Mutations in an antibody Fv designed against the Aste57867_9504 protein

Target, the Aste57867_9504 protein from Saprolegniaceae: MIDIEQAATVSILYDALLHKKSLYCHSKMIEESKKLMACKKDIEECRERIEEIEEQLYDIHVECLDKAPDTYESNAEVKTLLAEKEEEESLLTQMNKVLECRKNSMRMFLKHKAVLDTSRKSLKNRQRRIVEKAFRTGLLVCQS

Starting Fv, with the heavy (H:) and light (L:) chains each numbered sequentially: VH: QVQLQESGPGLVKPSQTLSLTCSFSGFSLPADEIGVGWIRQPSGKGLEWLAYIRYKDKKRYNPSLKSRLTISKDTSKNQVSLKITSVTAADTAVYFCARVRTRRFDYWGQGTLVTVSS VL: DIQMTQSTSSLSASVGDRVTITCRASQRIGTRLAWYQQKPGKAVKLLIYYAKLLQSGVPSRFSGSGSGTDYTLTISSLQQEDFATYFCQQSYSRSLTFGQGTKLEIK

A model of the two together, with the target as the first chain:
Amino acid sequence: MIDIEQAATVSILYDALLHKKSLYCHSKMIEESKKLMACKKDIEECRERIEEIEEQLYDIHVECLDKAPDTYESNAEVKTLLAEKEEEESLLTQMNKVLECRKNSMRMFLKHKAVLDTSRKSLKNRQRRIVEKAFRTGLLVCQS
Amino acid sequence: QVQLQESGPGLVKPSQTLSLTCSFSGFSLPADEIGVGWIRQPSGKGLEWLAYIRYKDKKRYNPSLKSRLTISKDTSKNQVSLKITSVTAADTAVYFCARVRTRRFDYWGQGTLVTVSS
Amino acid sequence: DIQMTQSTSSLSASVGDRVTITCRASQRIGTRLAWYQQKPGKAVKLLIYYAKLLQSGVPSRFSGSGSGTDYTLTISSLQQEDFATYFCQQSYSRSLTFGQGTKLEIK
Repeated sequence: MIDIEQAATVSILYDALLHKKSLYCHSKMIEESKKLMACKKDIEECRERIEEIEEQLYDIHVECLDKAPDTYESNAEVKTLLAEKEEEESLLTQMNKVLECRKNSMRMFLKHKAVLDTSRKSLKNRQRRIVEKAFRTGLLVCQS
Repeated sequence: QVQLQESGPGLVKPSQTLSLTCSFSGFSLPADEIGVGWIRQPSGKGLEWLAYIRYKDKKRYNPSLKSRLTISKDTSKNQVSLKITSVTAADTAVYFCARVRTRRFDYWGQGTLVTVSS
Repeated sequence: DIQMTQSTSSLSASVGDRVTITCRASQRIGTRLAWYQQKPGKAVKLLIYYAKLLQSGVPSRFSGSGSGTDYTLTISSLQQEDFATYFCQQSYSRSLTFGQGTKLEIK
């Protein structure tokens, strides 16, 4: 009799702890989702800057087709644009690494939340069996 | 040599539409250019970007003014136009057009003053 | 929008002085920053792009530096023709923004 009351109290307190941890994981997933979307926006901005540089390089290349060999490669503006493109590509590589870190963080919180939610389900099933056993043995009076 | 020149009405009444034209020349690259944009400066104040248009009619607008702005180009005339609807005294400024390169302005016109007044 | 702040609105200096103008971005802009010179009645002139690269035809006394959110324009030995207003502009975002400007005046 005392053991049943103590088991029920411990189970309620433990479920409250698991719920609180599950809510924390959910809030962190929301935060990481916002950071992930901001990172995707920054990547899009960077890709557009690269496209703008490539359009300019193409225009110069076309202008150089009917001129002396190496006119395009020796052009000072082309050299500057290629350097700008390399800077953008380096930034893009760095941002893609950050994006993968954000995805991994999301997966980690999702995995932790799934473990917590499974543990809560198992706890509820154990509690149900304790109550059912108590009914069969007459230890509890049925109240609605 | 790259040259840009703004033309506009000088004086516009409130609630009307302001129309500006940028004529450009002297560019050694193809006329279907990298881009042309518009910047304005109210008297004694800083520079405010308005819009630019670039290759294949790709357009970008200042978000705070987007609902009032329309940018367009006429490649046969080497011209870019900007329209600003429903003008107020706050739209009084010197208006510049400039060539856009990777989100910066490497050559500018001299500017044209537009005054919004009754 | 990315706000660009030039904390000094006016600066007095003499010919030959070394002058430094600062610009701060509201977020990191990856050195995508340009500097412009404006004189009354004249076309605005691009000086520096990508924070450090000198535009063709700009005198070597102009230089730029910075990273992250903090950027500077330096004029190593001020000339008479350098008295003007200087603006920074971020080229990182498609929503382009300028600093408020720093007026460089003769002392």

All structures and binding effects described here were predicted by computation, not measured.

Variant 1. Taken on its own, G to R at position H:35 was predicted to favor binding. This CDR-H1 glycine had made no steady contact with the target, whereas arginine formed a salt bridge with D59 (target residues carry no prefix). In addition, H:L29 settled against D59 and V62, and H:Y52 gained a hydrogen bond to E52, while L:R94 lost its backbone hydrogen bond to E45. The long cationic side chain probably helped by reaching an acidic patch. This variant became the reference.

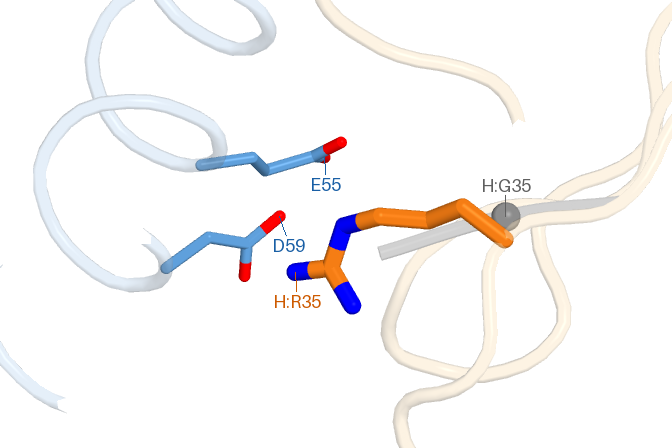
G to R at position H:35, with the old binder laid onto the new pose, the old residue in gray, the new one in orange and target E55 and D59 in blue. The close-ups each come from a single predicted structure, whose polar contacts are dashed; the text follows the consensus of the predictions, so the two can differ.

Variant 2. With Y to N at position L:50, recognition of the target was expected to continue essentially unaltered. The CDR-L2 tyrosine had rested on T80 and L81, while asparagine lay against E84 and hydrogen-bonded to it. The salt bridges from H:R104 to E77 and from L:R32 to E84 disappeared, but new contacts, including a bridge from H:K58 to E55, may have compensated. The mutation was not kept.

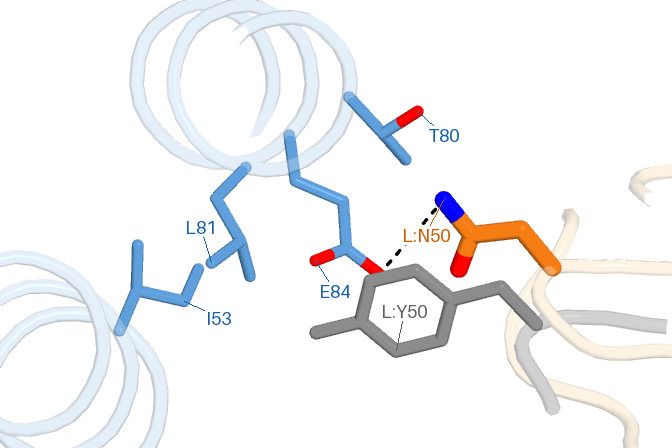
Y to N at position L:50, with target I53, T80, L81 and E84.

Variant 3. Following R to Y at position H:103, the complex showed impaired predicted binding. This CDR-H3 arginine had lain against E52 and formed salt bridges with E48 and E52. The tyrosine variant could not be placed reliably on the target, so its contacts were unknown, but loss of a positive charge beside these glutamates was a plausible cause. The reference was retained.

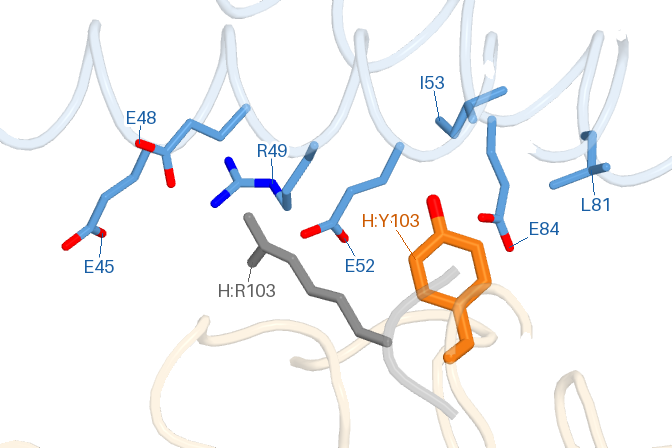
R to Y at position H:103, with target residues including E45, E48, R49 and E52.

Variant 4. Carrying R to Q at position H:54 and R to Y at position H:101, the binder was predicted to bind far more poorly than the reference. H:R54 in CDR-H2 had paired with E48, E51, E52 and E55, and H:R101 in CDR-H3 had touched Q56 and paired with E63. No dependable binding mode emerged. Both mutations removed a positive charge facing acidic residues, and this variant could not separate their effects. Neither was adopted.

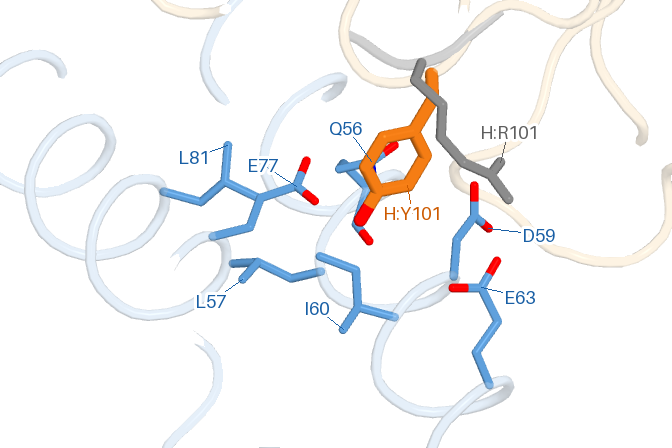
R to Y at position H:101, with the variant laid onto the earlier design's pose and target residues including Q56, D59 and E63.

Variant 5. R to K at position L:94, when placed in the reference, left modelled binding about where it was. The CDR-L3 arginine had leaned on E44 and formed a salt bridge with it; lysine paired with E48 instead. H:R103 lost its own bridge to E48, while H:T102 gained a hydrogen bond to Q56 and L:R32 came to rest on E84. Either cation apparently could find a glutamate here. Arginine was retained.

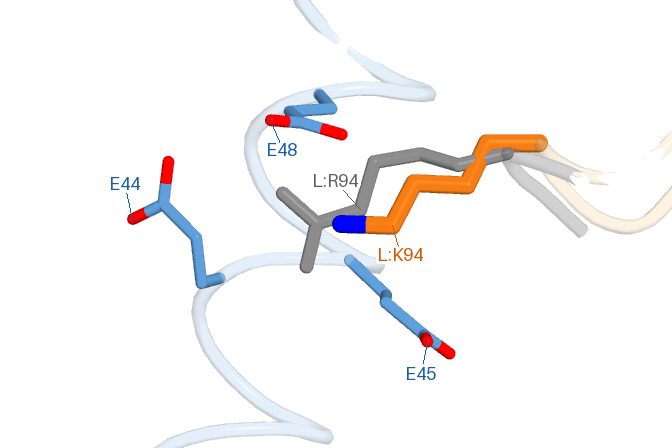
R to K at position L:94, with target E44, E45 and E48.

Variant 6. The mutations Y to D at position H:52 and Y to N at position H:55 severely compromised predicted affinity. In CDR-H2, H:Y52 had hydrogen-bonded to E52 and H:Y55 had lain against E55. The variant's position on the target was uncertain. Aspartate may have been repelled by E52, and the loss of either ring may have cost packing, but the contributions could not be separated. Both mutations were dropped.

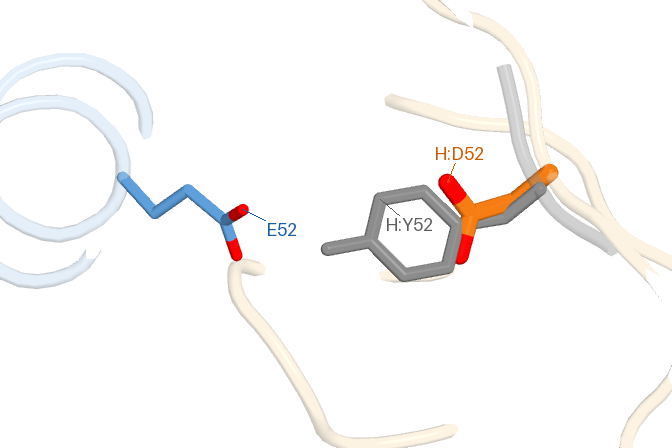
Y to D at position H:52, with the variant laid onto the earlier design's pose and target E52.

Variant 7. By itself, R to H at position H:103 appeared to disfavor binding in the prediction. Arginine had bridged to E48 and E52, whereas histidine gave no trustworthy bound structure. Histidine is shorter and mostly uncharged at neutral pH, so this result, like that for tyrosine, suggested that the position needed a positive charge with long reach. The reference stood.

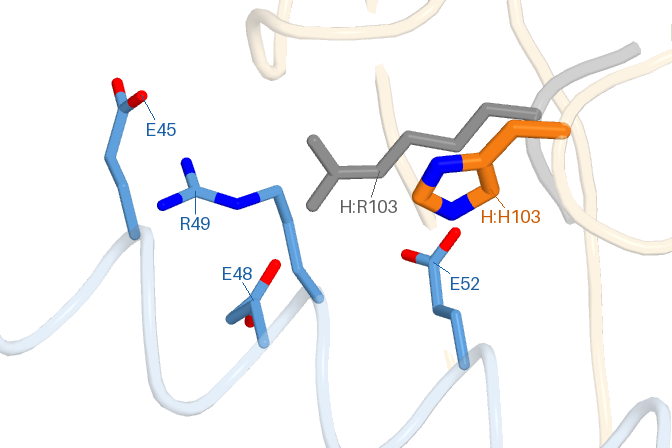
R to H at position H:103, with the variant laid onto the earlier design's pose and target E45, E48, R49 and E52.

Variant 8. With R to I at position H:101, recognition of the target was expected to deteriorate. Arginine had run alongside Q56 and formed a salt bridge with E63; the isoleucine complex was too uncertain for contacts to be assigned. A short, branched hydrocarbon cannot pair with a carboxylate, which probably contributed to the decline. The mutation was not carried forward.

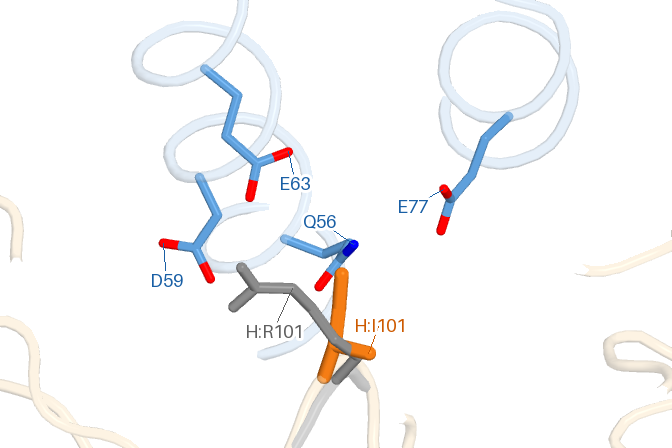
R to I at position H:101, with the variant laid onto the earlier design's pose and target Q56, D59, E63 and E77.

Variant 9. Following R to Y at position H:101, this time alone, the complex showed greatly impaired computed binding. In place of the arginine's defined contacts with Q56 and E63, there was no reliable arrangement to inspect. This mutation was thus sufficient for a large loss like that of variant 4, although that did not show glutamine at H:54 to be harmless. Neither an aliphatic nor an aromatic residue had substituted for H:R101, pointing to a need for its charge. The reference was unchanged.

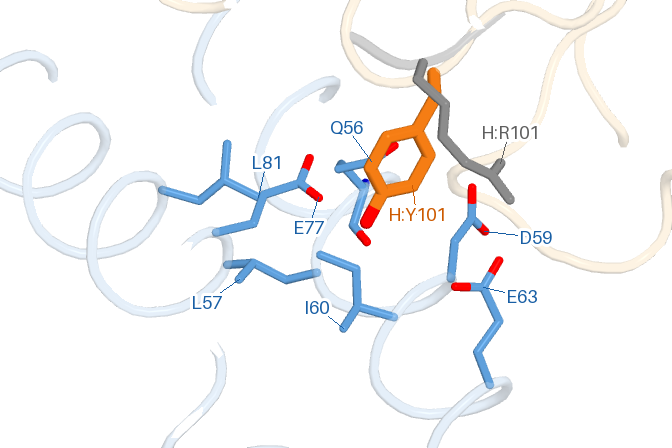
R to Y at position H:101, with the variant laid onto the earlier design's pose and target residues including Q56, L57, I60 and E63.

Variant 10. Carrying L to N at position H:29, the binder was improved in predicted binding relative to the reference. The CDR-H1 leucine had sat against D59 and V62, yet asparagine made no persistent contact with the target. The contacts therefore did not explain the gain, although a polar residue may have better suited the loop or its charged surroundings. This variant became the reference.

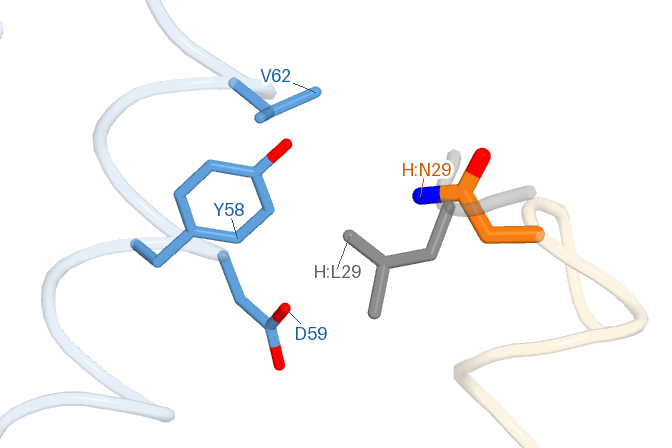
L to N at position H:29, with target Y58, D59 and V62.

Variant 11. T to I at position L:31, when placed in the reference, favorably shifted modelled binding. The CDR-L1 threonine had hydrogen-bonded to E84, and isoleucine packed against that residue instead. Elsewhere, H:R54 gained close contact and a salt bridge with E48, and L:R94 recovered its backbone hydrogen bond to E45. Covering the nonpolar stem of a glutamate may have been worth more than a hydrogen bond that water could also supply, though the distant gains may also have mattered. This variant became the reference.

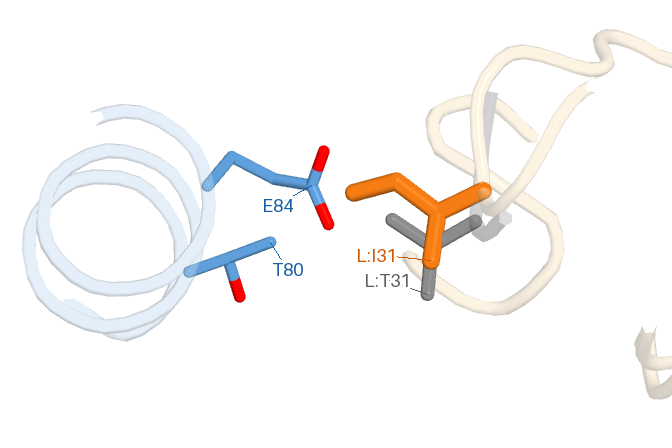
T to I at position L:31, with target T80 and E84.

Variant 12. The mutations Y to N at position H:55 and Y to I at position L:50 compromised predicted affinity. H:N55 still lay against E55, as tyrosine had, but L:I50 only grazed T80 and E84, whereas L:Y50 had covered T80 and L81. The salt bridges from H:R101 to D59 and from H:R104 to E77 were lost, while H:R35 and H:R101 gained hydrogen bonds to Q56. Isoleucine offered neither the broad ring of tyrosine nor the hydrogen bond of the asparagine tolerated in variant 2, but a cost at H:55 could not be excluded. Neither mutation was kept.

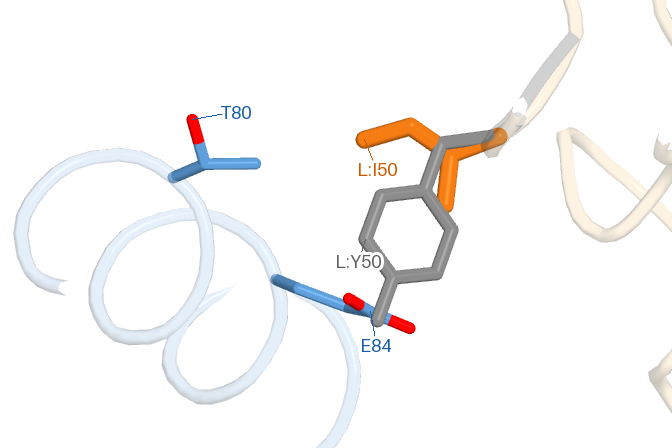
Y to I at position L:50, with the old binder laid onto the new pose and target T80 and E84.

Variant 13. Taken on its own, L to D at position L:53 was predicted to disfavor binding strongly. This CDR-L2 leucine had rested against E77 and T80, and the aspartate variant could not be positioned with any certainty. The mutation probably both removed nonpolar contact and brought a repelling charge near E77. Leucine was retained.

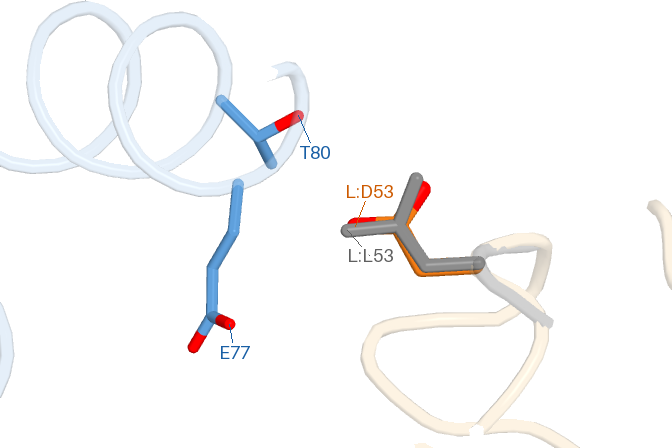
L to D at position L:53, with the variant laid onto the earlier design's pose and target E77 and T80.

Variant 14. With R to Y at position H:54, recognition of the target was expected to worsen. Arginine had formed salt bridges with E48, E51, E52 and E55, while tyrosine preserved only the packing against E52. The bridge from H:R101 to D59 and the backbone hydrogen bond from L:R94 to E45 also disappeared. A neutral ring apparently could not replace a cation within this glutamate cluster. The reference stood.

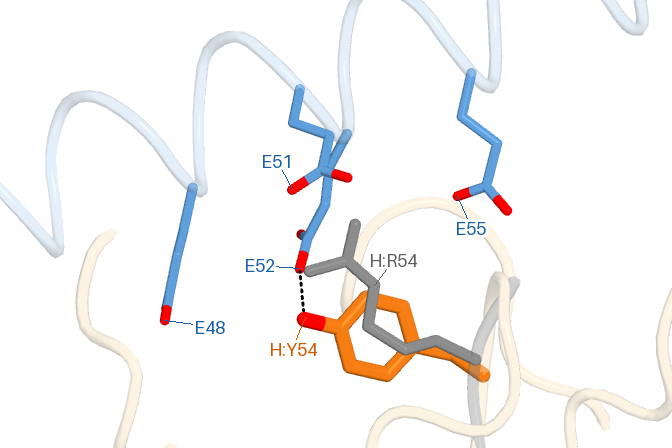
R to Y at position H:54, with target E48, E51, E52 and E55.

Variant 15. Following E to R at position H:33 and T to D at position H:102, the complex showed improved predicted binding. In CDR-H1, glutamate had made no stable contact, whereas H:R33 paired with D59, lay against Y58 and hydrogen-bonded to the backbone of E55. In CDR-H3, threonine had touched E52 and hydrogen-bonded to Q56; H:D102 packed against Q56, with its negative charge close to that of E52. H:R35 gained a salt bridge with E55 and a hydrogen bond to Q56, while H:R54 and H:R103 lost their bridges to E48. The charge reversal at H:33 suited the acidic surface chemically, but neither mutation was tested alone, so the gain belonged to the pair. Both were kept.

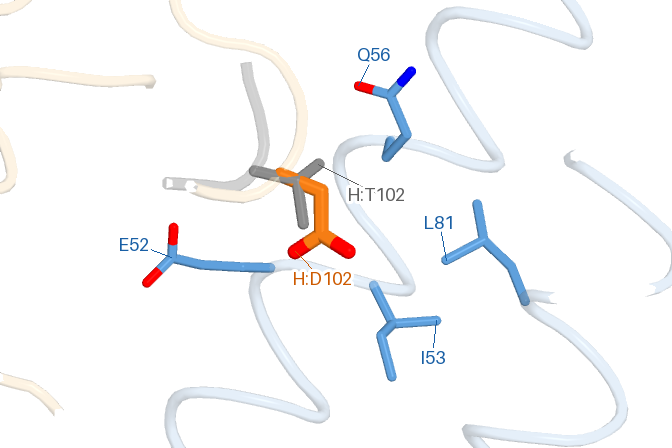
T to D at position H:102, with target E52, I53, Q56 and L81.

Variant 15 was the best design overall and was predicted to bind far better than the starting Fv, with a confidently modelled interface. Its new residues were H:N29, H:R33, H:R35, H:D102 and L:I31.

Final Fv: VH: QVQLQESGPGLVKPSQTLSLTCSFSGFSNPADRIRVGWIRQPSGKGLEWLAYIRYKDKKRYNPSLKSRLTISKDTSKNQVSLKITSVTAADTAVYFCARVRDRRFDYWGQGTLVTVSS VL: DIQMTQSTSSLSASVGDRVTITCRASQRIGIRLAWYQQKPGKAVKLLIYYAKLLQSGVPSRFSGSGSGTDYTLTISSLQQEDFATYFCQQSYSRSLTFGQGTKLEIK

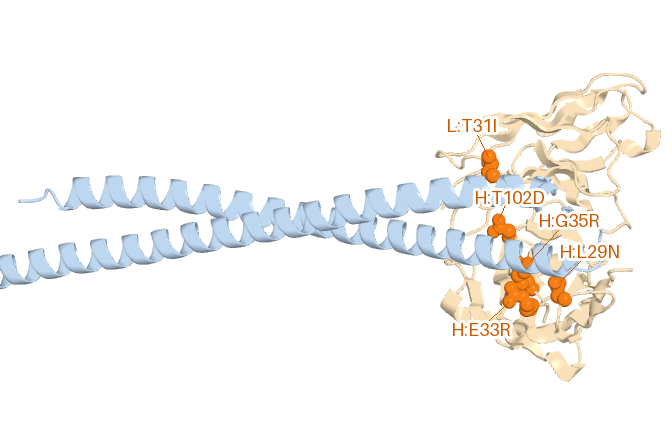
The whole final complex, with the target in pale blue, the binder in pale orange and the side chains that differ from the start as orange spheres.

Overall, the predictions favored long, positively charged side chains along the target's acidic helical surface. The best-supported were arginines at H:35 facing E55 and D59, at H:54 among E51, E52 and E55, at H:101 facing E63, and at H:103 facing E52. H:R33, H:K58, H:R60, H:R104, L:R32 and L:R94 extended this network, and lysine served about as well at L:94. Along the stretch from A76 to E84, the models favored uncharged packing from L:I31 and L:L53, with tyrosine or asparagine at L:50. Asparagine was preferred to leucine at H:29, for reasons the contacts did not reveal. H:Y52 and H:Y55 seemed worth preserving, although they were changed only in combinations.

The predictions argued against neutral replacements for arginine at H:54, H:101 or H:103, and against aspartate at L:53 and possibly H:52. Added negative charge was not always prohibitive, since H:D102 was accommodated, but this was seen only alongside the new arginine at H:33.